Target, gliding motility lipoprotein GldH: MFNEYNSMPMAWHKDSVVKFNFQIKDSFARYNTYIKVRLNDEYMFNNIYVIAALENAQGLLLIDTLEYPMALNEGELIGRKFINIVENKLLHKENFTLVKDVEYKFSIKHAMRLINKTKGLESLEGILDIGYSVEKVK

Starting nanobody, numbered sequentially along its chain: QWQLVESGGGLVQAGGSLRLSCTASGFTISSRRAGWYRQTAGNEREWVAFINRNGDTFYADSVKGRFTISRDNAKNTVYLQMNSLKPEDTAVYYCAAAPSQFSPQLHWGQGTPVTVSS

Predicted structure:
């Protein structure tokens, strides 16, 4: 099982690609993979758009544009709440077969869109950590 | 058994266009990830264009605005429309597709050569 976070010491810049290297040990198992996001109350959007990619040594295997809700219509952040932090575990791939002893690289960057604003959602405020987990399906 | 068969490669002058086709047999490509990759002599294979299960398309920076990937479900075929071709686009072009939605694994065609003369 893989479960790691990369912290954002500053806002998440559009050119900042977060990367995770992982392997699995059991090719007969099925896996669910998750994108994990820790937010604070500075996050100002109802959703998050990301581009996620998975590679092996031979190159790109998949790439997706993903949209996940982060807040209710009333503005309350969705997720598991701590004092100053809200944590989200967002399904990326379900019931996935992976190959043992293959070095996979998962990459993710934000792809936020702004209605009526041309200036610079270069950096996304309120993102504290971006994580990735690979978990066996029981 | 499944197969991917590329066609449409050849020789073209710079500024010209080609349309590559990749026809799948043994599985349905309409709900599968598929893409085009290319390889020049002495270099590693590089992705060029990708289409996911939902029909979203992705392009390498070197081809954005010039190349278009598409899928024709009725013909079980993926296309690469290549416009404004440059000599640096010269390569063997490979079709790749994922026969299973539950695996990242891609399967490859045999390749179709493209030569762009100056």

Every structure and outcome here is a computed prediction, and nothing has been measured.

## Variant 1

Problem: Would swapping the starting design, our first reference, for the R33H+F58N variant improve predicted binding?

Solution: No, it is a setback. In the reference, the binder's CDR1 Arg33 hydrogen-bonds to the backbone of target Leu61 and rests against Leu62, while its CDR2 Phe58 covers target Ile63, Asp64 and Thr65. Shorter side chains may give up these contacts, but the variant cannot be placed reliably, and neither edit can be blamed alone.

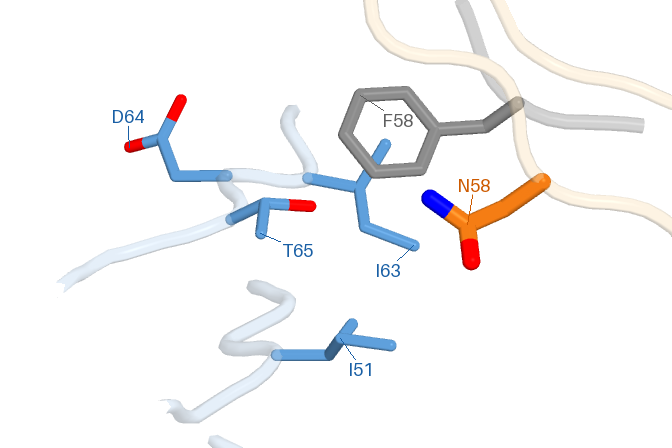
F58N, with the old side chain gray, the new one orange, and target Ile51, Ile63, Asp64 and Thr65 blue. Dashes in these pictures mark polar contacts in a single prediction; the discussion ignores those that don't recur across predictions.

## Variant 2

Problem: If you try F58Y in the binder, what do you anticipate for binding?

Solution: A predicted decline. Tyrosine keeps the ring that lies against target Ile63, Asp64 and Thr65 and adds only a hydroxyl, yet the binding arrangement becomes uncertain. The contacts do not explain why.

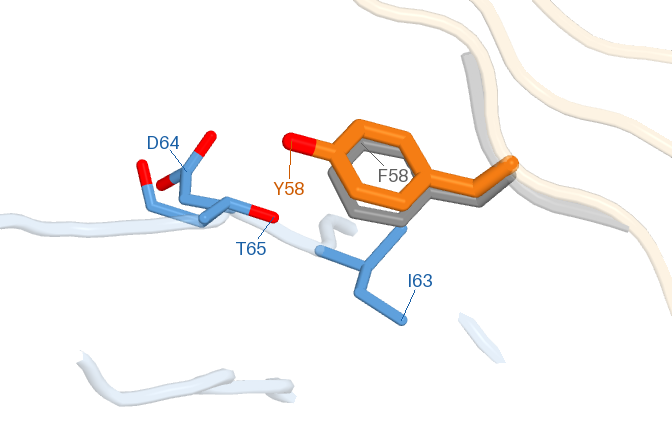
F58Y overlaid on the reference pose, beside target Ile63, Asp64 and Thr65.

## Variant 3

Problem: Should F58I+S103M be considered a downgrade from the reference?

Solution: Yes, a predicted downgrade, with no dependable pose. Branched isoleucine may cover the target strand less well than the flat ring of binder Phe58. In CDR3, methionine adds bulk where Ser103 only grazes target Phe96 and Thr97. Either edit could be responsible.

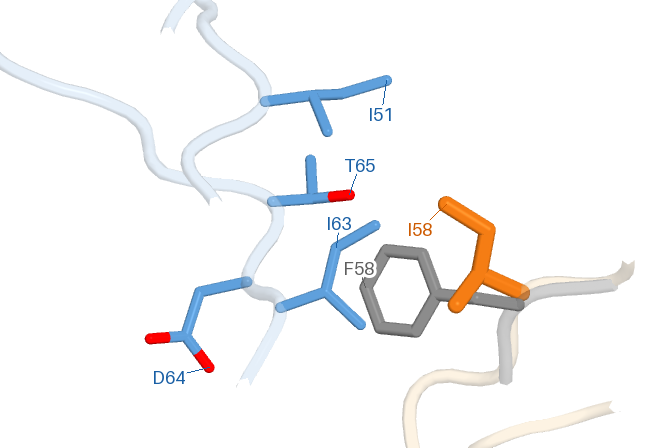
F58I overlaid on the reference pose, near target Ile51, Ile63, Asp64 and Thr65.

## Variant 4

Problem: True or false: F50L+Q101Y is predicted to outperform the reference.

Solution: False, it underperforms. The binder's CDR2 Phe50 lies across target Leu61, Leu62 and Ile63, a hydrophobic stretch that leucine may cover less fully. Its CDR3 Gln101 only brushes target Phe96, and the variant's placement is too uncertain to show what tyrosine does there.

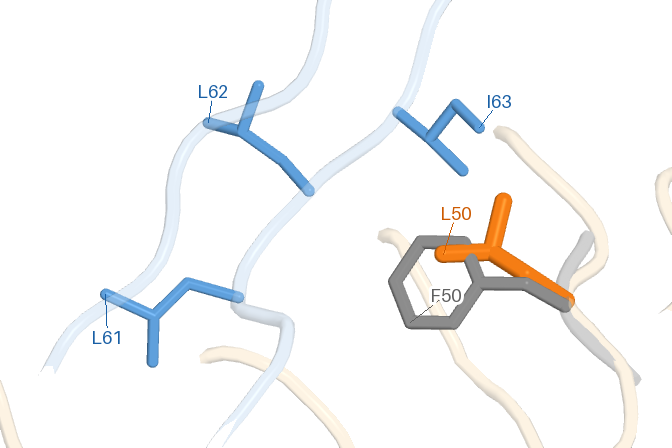
F50L overlaid on the reference pose, with target Leu61, Leu62 and Ile63.

## Variant 5

Problem: Would replacing the reference with the Q105E variant improve predicted binding?

Solution: Yes, it is an improvement, and it becomes the reference. Gln105 in CDR3 has no consistent target contact, whereas Glu105 lightly touches target Val99 and Tyr104. Glutamate is similar in size but negatively charged and a stronger hydrogen-bond acceptor. That may help, though such faint contacts do not fully explain the gain.

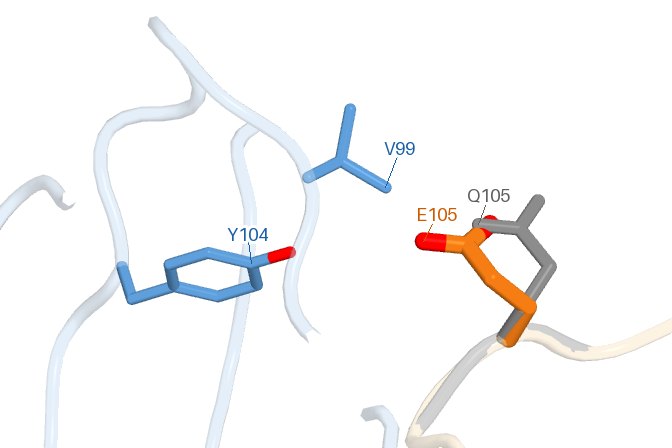
Q105E beside target Val99 and Tyr104.

## Variant 6

Problem: What would you expect D56N+F102Y to do to binding?

Solution: A large predicted decline. The binder's CDR2 Asp56 skims target Thr65, while its CDR3 Phe102 leans on target Asn95 and hydrogen-bonds through its backbone to Thr97. The edits remove a charge and add a hydroxyl. With both made together and no trustworthy pose, the cause stays open.

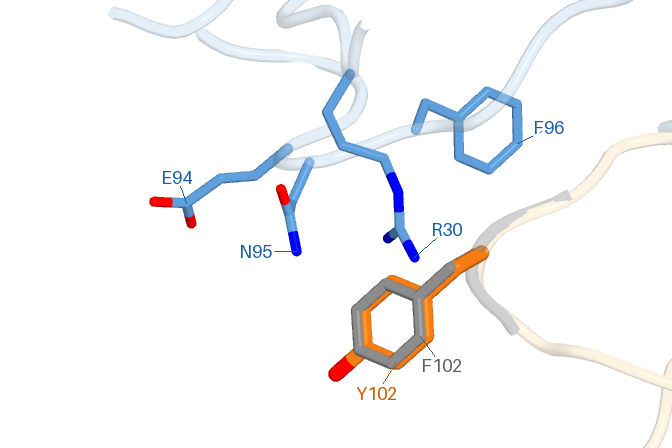
F102Y near target Arg30, Glu94, Asn95 and Phe96.

## Variant 7

Problem: Does F50H+P104N count as a downgrade from the reference?

Solution: Yes, a severe predicted downgrade. Binder Phe50 spans target Leu60 through Ile63, and Pro104 in CDR3 nestles among target Leu54, Leu61, Phe96 and Leu98. Both edits bring polar groups to largely greasy surfaces, which plausibly explains why the variant finds no convincing fit.

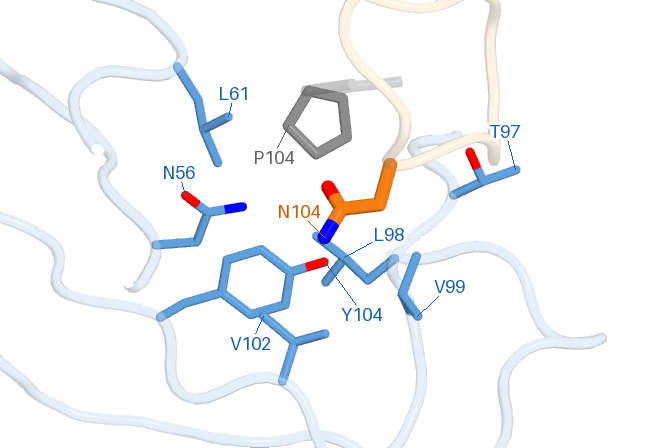
P104N overlaid on the reference pose, with target residues including Leu61, Thr97 and Leu98.

## Variant 8

Problem: True or false: F58Y+F102Y is expected to bind better than the reference.

Solution: True, it outperforms it in the prediction, and both edits carry forward. Binder Tyr58 stays against target Ile63 and Asp64 and adds hydrogen bonds to the backbone and side chain of Thr65. Binder Tyr102 loses the contact with target Asn95 but keeps its backbone bonds to Thr97. Each edit has appeared in a losing variant, so their value seems to depend on the surrounding sequence.

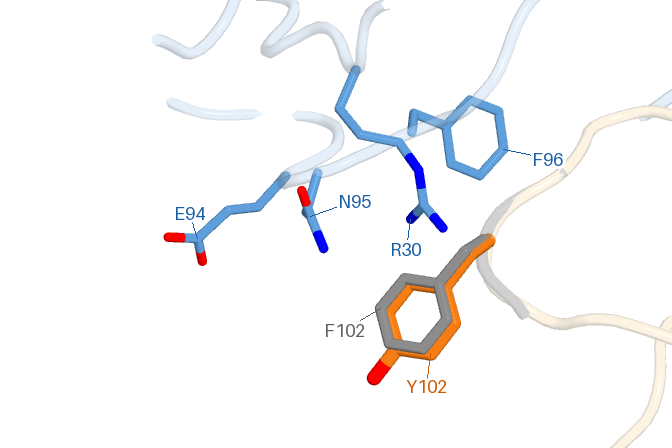
F102Y beside target Arg30, Glu94, Asn95 and Phe96.

## Variant 9

Problem: Would trading the reference for the E105Q variant improve predicted binding?

Solution: No, it is a major setback. Binder Glu105 makes only glancing contact with target Val99 and Tyr104, yet restoring the neutral amide leaves the pose in doubt. Glutamate now beats glutamine in two backgrounds, suggesting that the carboxylate matters.

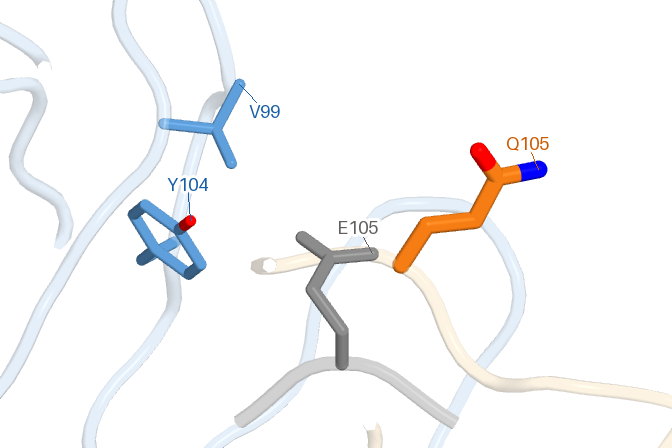
E105Q overlaid on the reference pose, beside target Val99 and Tyr104.

## Variant 10

Problem: If you try S103F+P104A, what outcome do you anticipate?

Solution: A steep predicted decline, with no reliable placement. A large ring replaces binder Ser103 at the edge of target Phe96 and Thr97, while alanine trims the proline that meets target Leu54, Leu61, Phe96 and Leu98. This pair alone cannot distinguish crowding from lost packing.

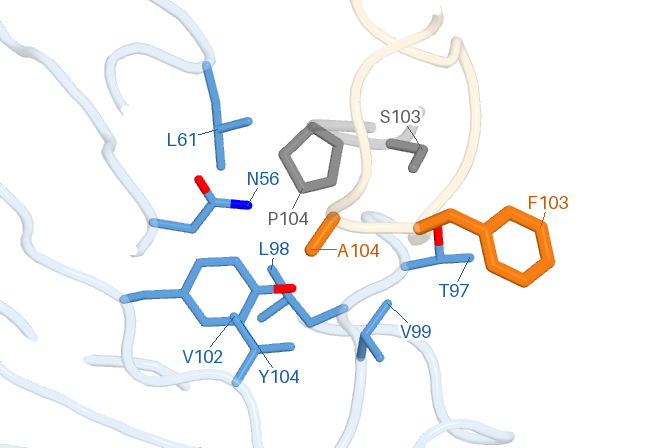
S103F+P104A overlaid on the reference pose, with target residues including Leu61, Thr97 and Leu98.

## Variant 11

Problem: Is the Y102F variant a downgrade from the reference?

Solution: Yes, a large predicted downgrade. Removing just the hydroxyl of binder Tyr102 makes the pose uncertain, so tyrosine matters in this background. Its hydrogen bonds to target Thr97 use backbone atoms that phenylalanine shares, so the contacts leave the loss unexplained.

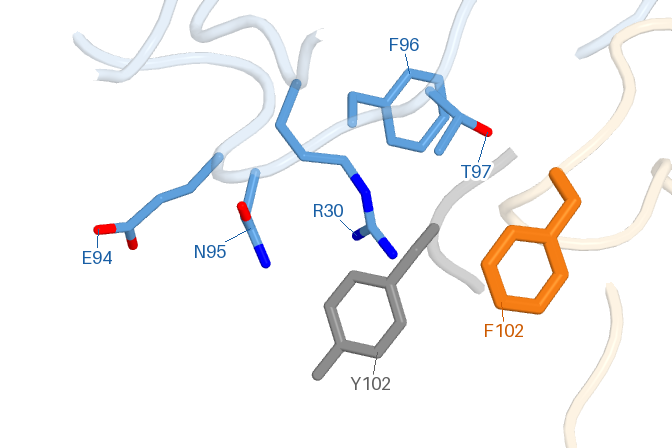
Y102F overlaid on the reference pose, near target Arg30 and Glu94 through Thr97.

## Variant 12

Problem: True or false: Y58R+S103T outperforms the reference in predicted binding.

Solution: False, it falls far short and has no well-defined pose. Flexible, charged arginine may be unable to reproduce how binder Tyr58 covers target Ile63 and Asp64 while bonding to Thr65. Threonine also adds a branch near target Phe96 and Thr97, and could share the blame.

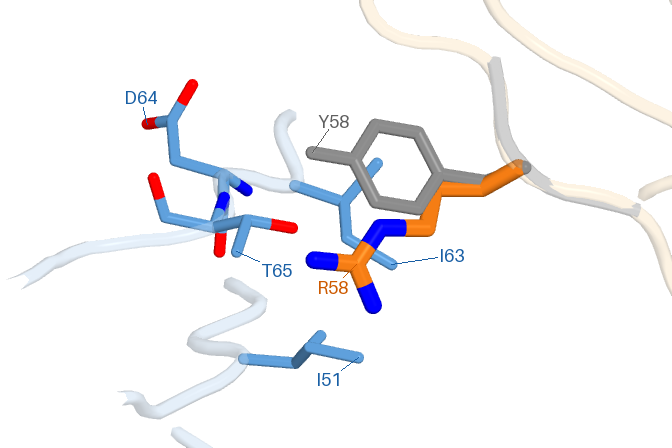
Y58R overlaid on the reference pose, with target Ile51, Ile63, Asp64 and Thr65.

## Variant 13

Problem: Would swapping the reference for the Y58I variant improve predicted binding?

Solution: No, it is a setback. Binder Ile58 still meets target Ile63 but loses Asp64 and both hydrogen bonds to Thr65, suggesting that hydrophobicity alone is not enough. Elsewhere, binder Trp47 gains contact with target Ile63, binder Phe50 loses target Leu60, and binder Lys64 comes close to the similarly charged target Arg113.

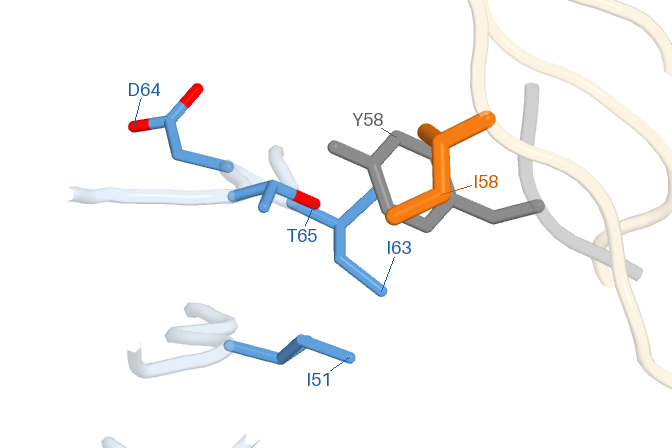
Y58I near target Ile51, Ile63, Asp64 and Thr65.

## Variant 14

Problem: What effect on binding would you anticipate from P104A alone?

Solution: A predicted improvement, and this variant becomes the reference. Binder Ala104 keeps contact with target Phe96, gives up Leu54, Leu61 and Leu98, and gains a backbone-to-backbone hydrogen bond with Thr97. Unlike proline, alanine has a backbone NH to donate, which may outweigh the lost packing. The result also points to S103F as the likely liability in variant 10.

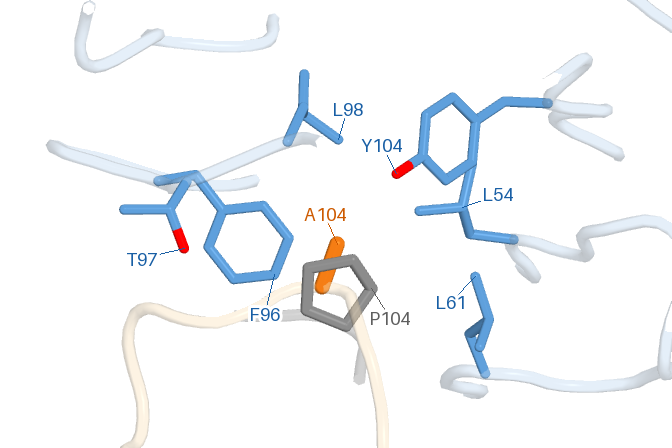
P104A among target Leu54, Leu61, Phe96, Thr97, Leu98 and Tyr104.

## Variant 15

Problem: Should we regard E105D as a downgrade from the reference?

Solution: Yes, a sharp predicted downgrade. With alanine beside it, binder Glu105 now hydrogen-bonds to target Asn56 and Tyr104 and rests on Val99. Aspartate keeps the charge but is one carbon shorter, and the variant cannot be positioned with confidence. Reach therefore seems to matter along with charge.

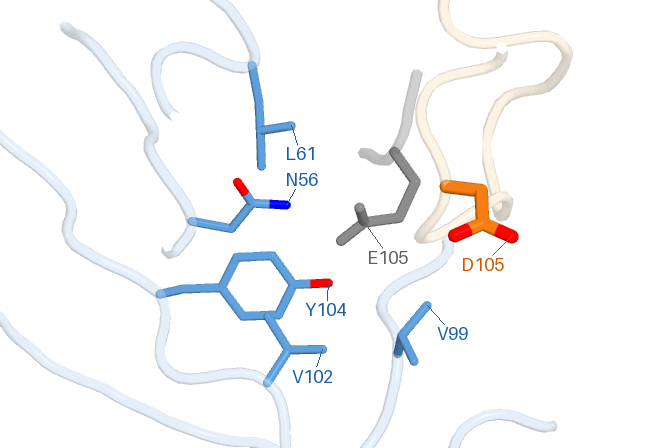
E105D overlaid on the reference pose, with target residues including Asn56, Val99 and Tyr104.

## Variant 16

Problem: True or false: N52D+A104P is predicted to outperform the reference.

Solution: False, it underperforms by a wide margin. The binder's CDR2 Asn52 hydrogen-bonds to target Asp64, whereas Asp52 puts two negative charges close together. Proline regains target Leu54, Leu61 and Leu98 but forfeits the backbone bond to Thr97, and binder Glu105 loses its packing against target Val99. Both edits probably contribute.

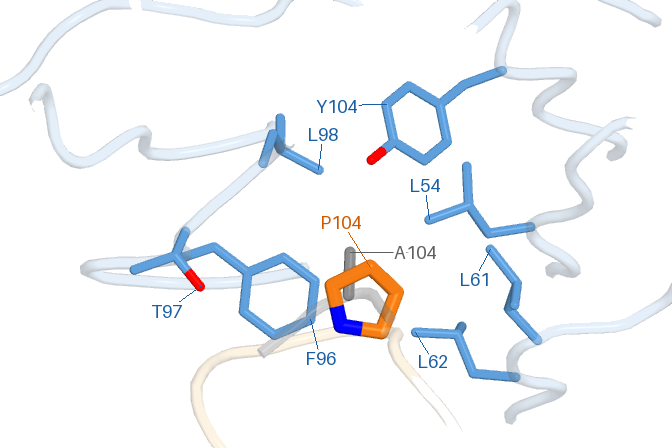
A104P among target residues including Leu54, Leu61, Phe96, Thr97 and Leu98.

## What the predictions favor

The best design overall is variant 14: QWQLVESGGGLVQAGGSLRLSCTASGFTISSRRAGWYRQTAGNEREWVAFINRNGDTYYADSVKGRFTISRDNAKNTVYLQMNSLKPEDTAVYYCAAAPSQYSAELHWGQGTPVTVSS

It carries F58Y+F102Y+P104A+Q105E and ranks far above the start, with a moderately confident predicted interface.

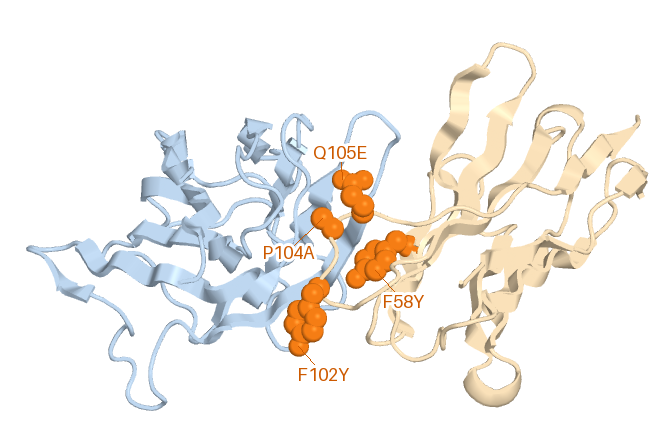
The final complex, with the target pale blue, the binder pale orange, and side chains that differ from the start as orange spheres.

Along target Leu60 through Thr65, the predictions favor aromatic cover combined with hydrogen bonds. On the binder, that means Phe50 over the hydrophobic residues, neutral Asn52 beside the target's aspartate, Arg33 reaching its backbone, and Tyr58, which wins only alongside Tyr102. The first three are tested only in paired edits. Binder Tyr37, Trp47 and Leu106 also contact this stretch but are never varied.

In CDR3, they favor Tyr102 and a small Ala104, both bonding through their backbones to target Thr97, followed by a long, acidic Glu105. Ser103 is safest left alone, although it too is changed only in pairs.

The predictions argue against isoleucine at binder position 58, proline at 104, and a neutral amide or shorter acid at 105. Less directly, they also disfavor a bulky side chain at binder position 103 and a negative charge facing target Asp64.